Designing a minibinder against a glycosyltransferase-like protein

Our target is the glycosyltransferase subfamily 4-like N-terminal domain-containing protein from Actinomycetes.

Here is the target sequence: MRIAYVCTDPGIPVLGRKGASVHAQAVLTEFVRAGHEVHLLTPRPDGDAFPGVRVHLLPSIGKGDAAVRERRAQASDAAVAEVLSTIAPDLVYERYALWGRTATRWAAEHGIRSVLEVNAPLVAEQQRFRELVHVDEAEAVAHSALSCADTVICVSEPVGAWARERGARPGAVLVEPNGVDPTRITLPLGPVAPVDSDTFTVGFLGTLKPWHGLDTLVSAMEPLIRADRSWRLLLVGDGPMAEDVQHRLAAAGLADRAELTGAVSPAEVTAYLHRMDIGCAPYPAGGNDYFSPLKVYEYLAAGVPVVASAVGQLPAALDQGRLGRLVPPGDAAALTEGLTDLRGNLDERIRLRRLGREAVLARHTWRALVQRVLAHGDHPRAA

Here is the starting binder: MDVDKEAIKALQKLKDESDEKDEILSYSYAKREFLKRHPGLTDEQKEELPEVMIEFLEHNEDYP

Co-folded model of the target and the binder:
């Protein structure tokens, strides 16, 4: 197919090194790998040449106050129509941008299939984190893009709900958390740790937030470490709870059996995952309603057996317990039991390493995500 | 002082600086730099920082 990838957001250097850049490049990579002819439309490519992708530079937004920049962004977006007419694509894939409505509207008018990827409720986020002068126009843009798109990919259920409230058709909405890169997150070279290993590490990967259940995790680890000093706790990340967790560990006499790494780069993540014998997602009930399953997919991709709270998307991410141990949220005793049982069952940990990796490769990579998106509903215009 | 608004402004500036250096903007670094630039915060205002800073860092797709 000939695919037009549209990103009109001037804050995203599509071919750069930001998180949004890496996300866009993951999708572009899958289109190129599948043998599609790929065209990128953006005002800000700002990066190295991307093999197999032809870049079409849109008008720059430039500098100015918010009201001026918002008008220039709308003008840059409007230029998409002429570029799409020249490309004559079979599919339009757009990363939702605050002022981006031309690509989805053009696709609808020409009977071309469109996919709109929604990563955030941008109107609310623009008002929260920046300045938004033309609020009513931004809401109209969102409604137009969401109602015109044939497929609306939403990163989470809350974003899916937001999209439906703003005109996305119910049958058009797919909730697709970000994929894992299996070339970056690999299986460890060494064997699964034996039951009597000199060290046995329970890990947590992510931001150290009040709502991540670190209190429950420390409470669960305390009796384990007191009974057997081979247990270790590894907290990979940074956040507001770091000081409180360090203080609690010291007060409990656990400090010499725990490590807090602080923030780590994407390049370092795999090495830390390979240090974990069990990965933990100990989220409490009733906090933030949404918990991204991405860290669970990263544990599974690295072959790390998982113990997780039965809350939010975590049961589905672990295939209702087939891929890991589910425990009641906020229950430190149940978490201790889950960790003890899993450590004691070497054959299960060997099995979970392989099943977890297989499940991620089959369903939770960017490749699998893109395949599901392109197959969505076998839309007549795209087929 | 509207701690939310001032924190968001300062965090955006720190984010732009980190992006220019191709470095991660960590929670601990951002908090330390904000407190250096706003030494007159009350304890109540300091208690408001974690939530707005987490929200900001999660809004930006640097590193999960």
């Amino acid at each position: 197919m000939r695919i037009a990838y549209v990103c009109t957001d001037p804050g995203i250097p599509v071919l750069g090194r930001k998180g949004a850049s890496v996300h866009a490049q993951a999708v572009l990579t899958e289109f190129v790998r599948a043998g599609h002819e790929v065209h990128l439309l953006t005002p800000r490519p700002d990066g190295d040449a991307f093999p197999g992708v032809r870049v079409h530079l849109l008008p720059s937004i430039g500098k100015g106050d918010a009201a001026v920049r918002e008008r220039r962004a709308q003008a840059s977006d409007a230029a998409v129509a002429e570029v799409l007419s020249t490309i004559a694509p079979d599919l339009v894939y757009e990363r939702y941008a605050l002022w981006g409505r031309t690509a989805t509207r053009w696709a609808a008018e020409h009977g071309i299939r469109s996919v709109l990827e929604v990563n955030a409720p941008l109107v609310a986020e623009q008002q929260r984190f920046r300045e938004l002068v033309h609020v009513d126009e931004a809401e109209a843009v969102a409604h137009s893009a969401l109602s015109c798109a044939d497929t609306v990919i939403c990163v989470s259920e809350p974003v899916g709900a937001w999209a439906r409230e703003r005109g996305a058709r119910p049958g058009a909405v797919l909730v697709e958390p970000n994929g894992v890169d299996p070339t970056r997150i690999t299986l460890p070279l060494g064997p699964v740790a034996p039951v009597d290993s000199d060290t046995f590490t329970v890990g947590f990967l992510g931001t150290l937030k009040p709502w991540h259940g670190l209190d429950t995790l420390v409470s669960a680890m305390e009796p384990l470490i007191r009974a057997d000093r081979s247990w270790r706790l590894l907290l990979v990340g940074d956040g507001p709870m770091a000081e409180d967790v360090q203080h609690r560990l010291a007060a409990a006499g656990l400090a010499d059996r725990a490590e807090l790494t602080g923030a780590v780069s994407p390049a370092e993540v795999t090495a830390y995952l390979h240090r974990m014998d069990i990965g933990c997602a100990p989220y409490p009930a009733g906090g933030n309603d949404y918990f991204s399953p991405l860290k669970v997919y990263e544990y599974l991709a690295a072959g790390v057996p998982v113990v997780a709270s039965a809350v939010g998307q975590l049961p589905a991410a672990l295939d209702q317990g087939r891929l890991g141990r589910l425990v009641p949220p906020g229950d430190a005793a149940a978490l201790t039991e889950g960790l003890t049982d899993l450590r004691g069952n070497l054959d299960e940990r060997i099995r979970l390493r392989r099943l977890g990796r297989e499940a991620v490769l089959a369903r939770h990579t960017w490749r699998a995500l893109v395949q599901r998106v392109l197959a969505h509903g076998d839309h007549p215009r795209a087929a | 002082m509207d701690v939310d608004k001032e924190a968001i402004k300062a965090l955006q500036k720190l984010k732009d600086e980190s992006d220019e250096k191709d470095e991660i903007l960590s929670y601990s670094y951002a908090k330390r730099e904000f407190l250096k630039r706003h030494p007159g915060l009350t304890d109540e205002q300091k208690e408001e920082l974690p939530e707005v800073m987490i929200e900001f860092l999660e809004h930006n797709e640097d590193y999960p």

Every structure and outcome that follows is computed, and none has been measured.

The first design makes the binder substitutions Q12N+D19E+I54M. Beforehand, Q12 hydrogen-bonds to and rests against the target's R130, D19 forms a salt bridge with its K18, and I54 lies against its K209 and P240. The modelled interface improves, and this becomes the baseline, the design we build on. In a shifted pose, N12 adds a hydrogen bond to the backbone of target F129, E19 keeps the salt bridge, and the longer, flexible M54 also reaches target T207. Either new contact could be helping.

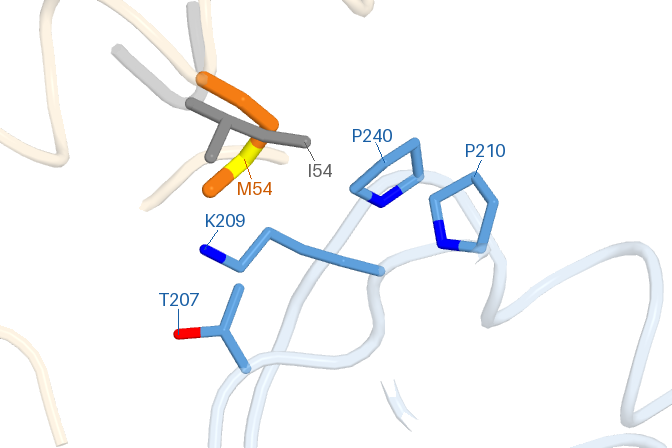
I54M is shown with target T207, K209 and P240, the old side chain in gray, the new one in orange and the target in blue. Each close-up shows one of several predicted models, with close polar atoms joined by dashes; some don't hold up in repeat predictions, and the text doesn't count them.

Next comes S26E+F56Y+E61K. S26 grazes target D238 and A263, F56 leans on target F129, and E61 has no lasting partner. By the score this is about a tie, so the baseline stays. The pose moves and picks up contacts near the binder's tail, while Y56 still meets F129 and K61 remains free. E26 settles against A263 but brings its negative charge near D238, so gains and repulsion may cancel.

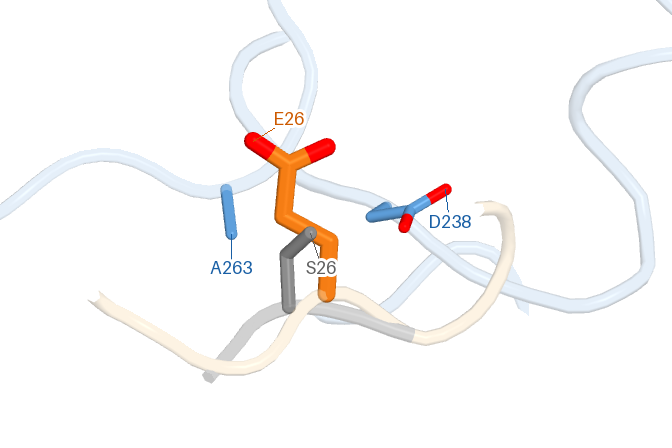
S26E appears beside target D238 and A263.

Now consider Y27F+N60F+P64V. Y27 has a backbone hydrogen bond with target D238 and covers G239 and P240. N60 makes no steady contact, and P64 only skims target G206, T207, V264 and K295. This design is superior by the score, and we carry all three substitutions forward. F27 keeps the tyrosine's contacts, F60 lays its ring against target E125 and F129, and V64 meets target T207. Burying more nonpolar surface is a plausible source of the gain.

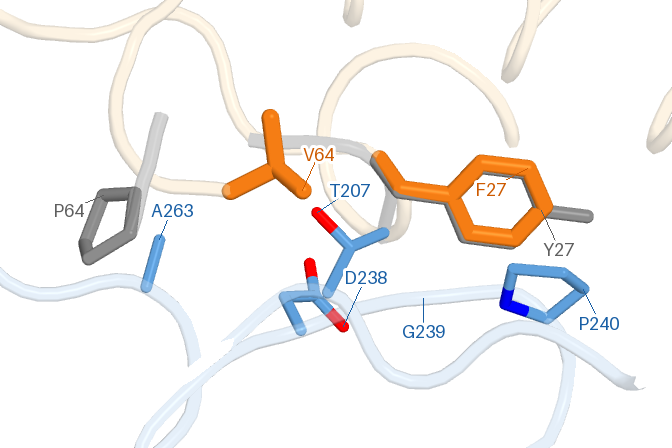
P64V and Y27F are shown near target T207, D238, G239 and P240, with the old binder laid onto the new pose.

What about F27Y alone, restoring the hydroxyl to the ring beside target D238, G239 and P240? The modelled interface is essentially unchanged, and the baseline keeps F27. Tyrosine makes the same contacts, so the hydroxyl seems dispensable, and the previous gain probably belongs to binder position 60, position 64 or both.

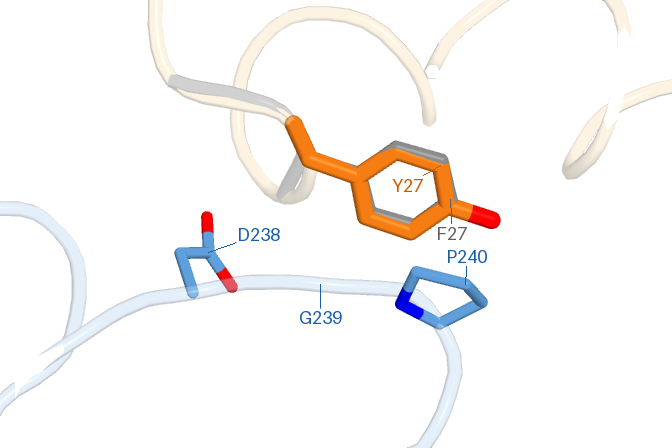
F27Y is drawn with target D238, G239 and P240.

We turn to F27I+V52Y+F60R. F27 sits on that same target loop, V52 brushes target R128, and F60 rests on target E125 and F129. The modelled interface deteriorates sharply, and the design is set aside. No reliable pose emerges, so we have no new contacts to read. Removing aromatic rings from separate patches may be responsible, though the bulkier Y52 could also interfere.

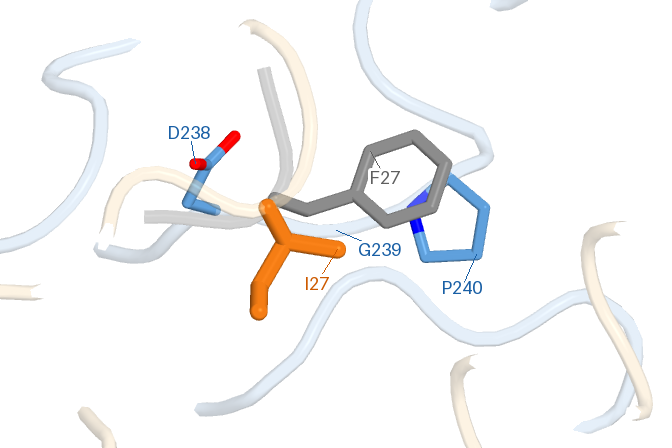
F27I is shown with target D238, G239 and P240.

In F27L+K31Y+Y63D, the ring over target G239 and P240 is again replaced. K31 has no regular partner, while Y63 touches target P266, V269 and K295 and hydrogen-bonds to K295 and E298. The result is far inferior by the score, and the baseline holds. Here too the binder cannot be placed with confidence. Losing either ring could matter, but we cannot separate the three substitutions.

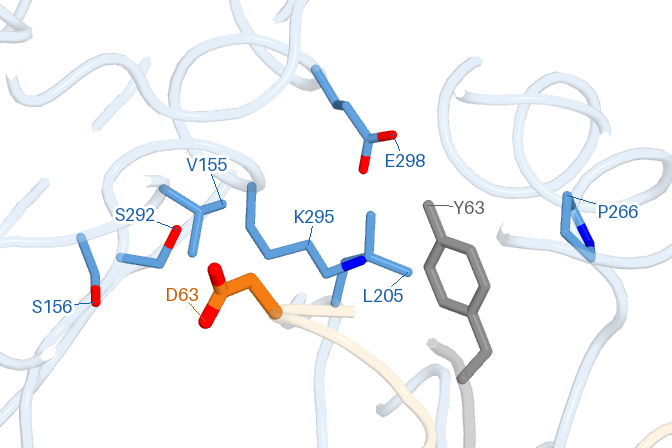
Y63D appears near target P266, K295 and E298, with the variant laid onto the earlier design's pose.

Take D4Q+E55K+V64S. Both D4 and E55 form salt bridges with target R128, E55 also contacts target F129, and V64 touches target T207. We see a large deterioration in the modelled interface and keep none of these. Q4 scarcely reaches R128, K55 retains only the F129 contact, and S64 makes just glancing contacts. Binder E51 picks up a bridge to R128, apparently without compensating. Removing those acids and putting a positive charge near an arginine is a likely cost, and losing valine's nonpolar surface may add to it.

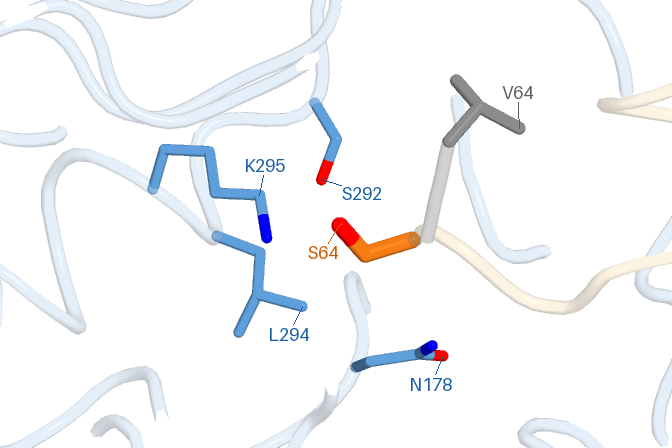
V64S is drawn near target S292, L294 and K295, with the old binder laid onto the new pose.

The next design is E19D+S28K+D62Y. E19 pairs with target K18, S28 hydrogen-bonds to target D238 through backbone and side chain, and D62 lightly touches target G19 and K295. It comes out roughly level by the score, leaving the baseline in place. The pose shifts, and D19 keeps the salt bridge, suggesting that either acid serves. K28 retains only the backbone bond, while Y62 meets target T207 and binder V64 leaves it. These exchanges may simply balance.

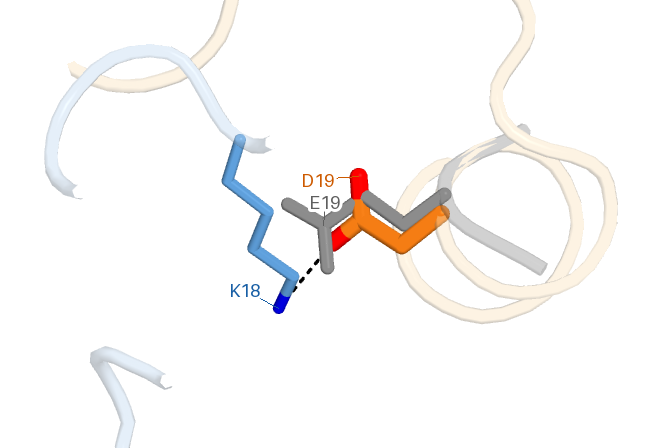
E19D is shown beside target K18.

Now we try M54T+E58D+Y63A. M54 lies against target K209 and P240, E58 forms a salt bridge with K209, and Y63 engages target P266, V269, K295 and E298. The modelled interface improves, giving us a new baseline. T54 still touches K209 and D58 preserves the bridge, but A63 only grazes target V264, S265 and P266. Binder V64 moves from target T207 to G206. Contacts are mostly lost, so they do not explain the gain, though smaller side chains might let the tail settle more easily.

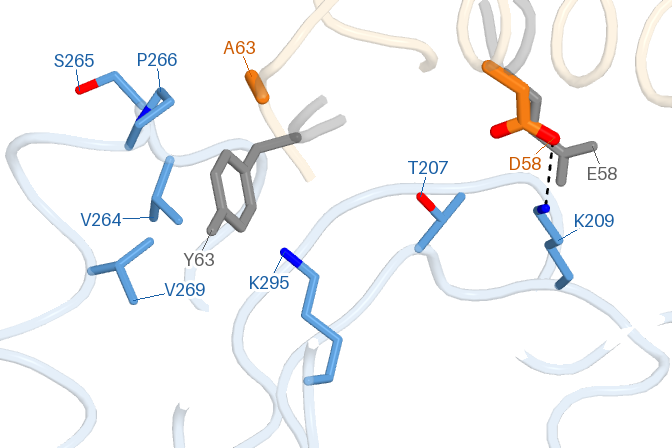
Y63A and E58D appear with target K209, V264, S265, P266 and K295.

N12W is a single substitution, at an asparagine that hydrogen-bonds to target R130 and the backbone of F129. By the score the design is superior, and W12 joins the baseline. Tryptophan keeps the bond to F129 and trades the one to R130 for packing against it. Its ring offers both a hydrogen-bond donor and a broad face, which probably suits an exposed backbone next to an arginine.

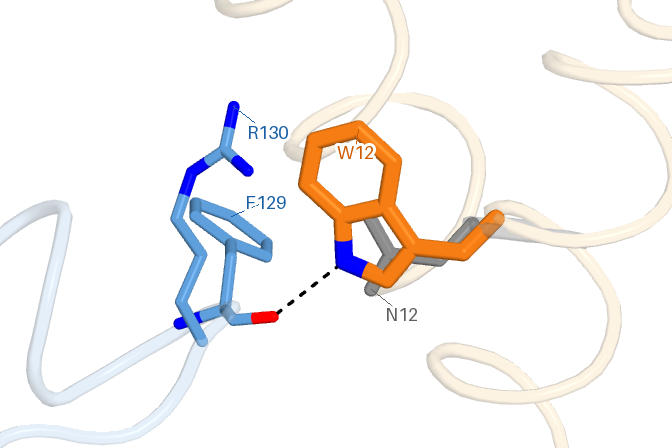
N12W is drawn with target F129 and R130.

With F60N, the ring resting on target E125 and F129 returns to the original asparagine. The modelled interface deteriorates, so F60 stays. N60 hardly reaches F129, and binder D62 loses its contact with target P266. Because this substitution stands alone, it supports a real contribution from phenylalanine within the model, most likely through covering that patch.

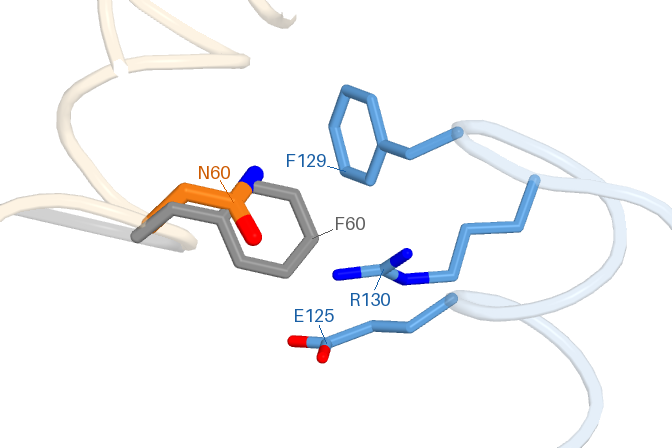
F60N is shown with target E125, F129 and R130.

Then comes W12N+H59F+F60I. W12 engages target F129 and R130, while H59 and F60 both lie against target E125 and F129, with H59 also hydrogen-bonding to E125. This one is inferior by the score and is not kept. N12 hydrogen-bonds to F129 and R130, F59 reaches R130 but gives up the bond to E125, and I60 finds no stable contact. Given the single substitutions we have seen, losing W12 and F60 could account for the decline, leaving the effect of H59F uncertain.

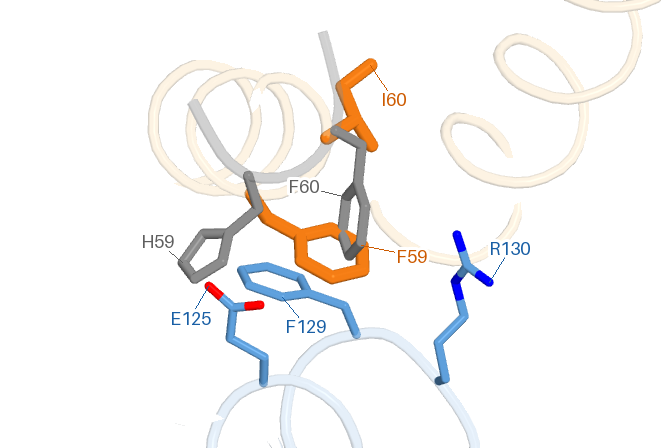
H59F and F60I appear beside target E125, F129 and R130.

W12N+F60I+A63G replaces the same rings around target F129, along with an alanine that skims target T207 and V264 through P266. The modelled interface deteriorates greatly, and the baseline is retained. N12 makes its hydrogen bonds, but neither I60 nor G63 holds a contact. The pose shifts, and the binder's tail loses target G206, G237 and P266. Glycine may loosen the tail on top of the cost of the missing rings, or H59F may have cushioned that cost in the previous design.

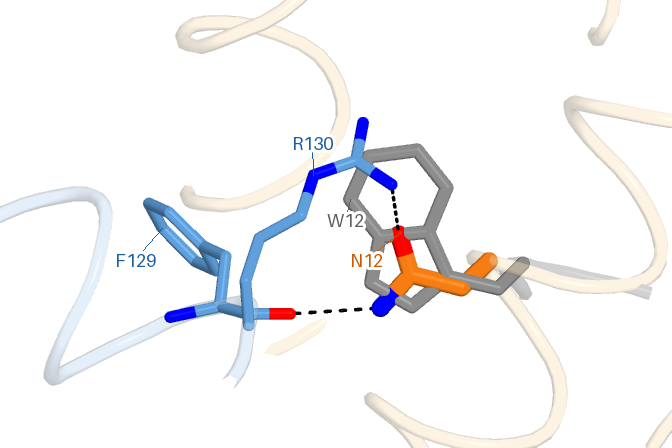
W12N is drawn with target F129 and R130.

Consider I24Y+F27L+F60M. I24 lies along target A263, V264 and S265, F27 along D238 through P240, and F60 against E125 and F129. The design proves far inferior by the score and is dropped. Y24 and L27 keep their predecessors' partners, while M60 retains only F129, and the tail again loses its contacts with G206, G237 and P266. A poorer fit of shapes is plausible, but we cannot blame any one substitution.

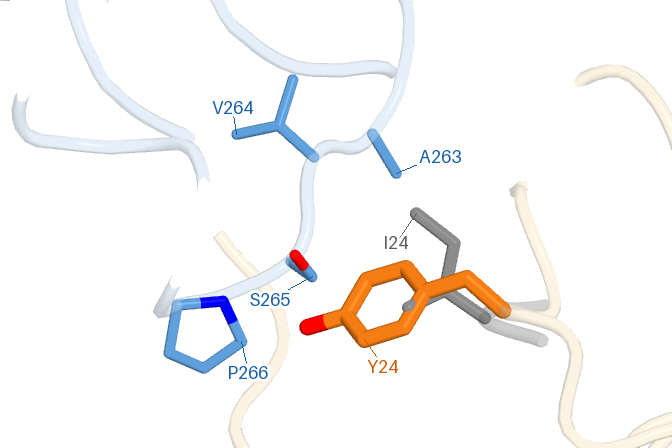
I24Y is shown with target A263, V264, S265 and P266.

The best design overall is therefore the baseline reached with N12W. It carries Q12W+D19E+Y27F+I54T+E58D+N60F+Y63A+P64V relative to the start, is far superior to it by the score, and has a confidently predicted interface.

Here is its sequence: MDVDKEAIKALWKLKDESEEKDEILSFSYAKREFLKRHPGLTDEQKEELPEVMTEFLDHFEDAV

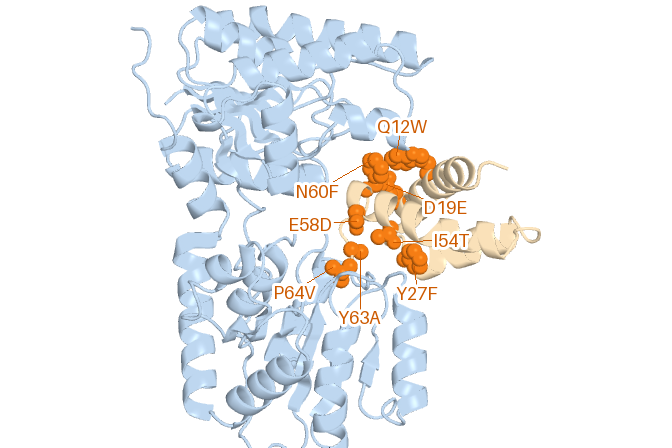
The whole final complex has the target in pale blue, the binder in pale orange and the side chains that differ from the start as orange spheres.

So what does this target want? The predictions favor aromatic side chains around its E125, F129 and R130. Tryptophan at binder position 12 and phenylalanine at 60 have the clearest support, each tested alone, and binder I8, F56 and H59 complete that patch. They also favor acids at binder positions 4 and 55 facing target R128, and the best design keeps an acid at 58 facing target K209.

Along the target loop from D238 to P240, phenylalanine and tyrosine serve about equally at binder position 27, beside a hydrogen-bonding S28. Binder I24 and V64 supply nonpolar contacts nearby, with V64 also making backbone hydrogen bonds to target D238 and V264. Smaller residues at binder positions 54, 58 and 63 are favored as a group.

The predictions argue against giving up W12 or F60. More tentatively, since these substitutions came only in combinations, they disfavor an aliphatic residue at binder position 27, a positive charge facing target R128, and glycine or aspartate at binder position 63.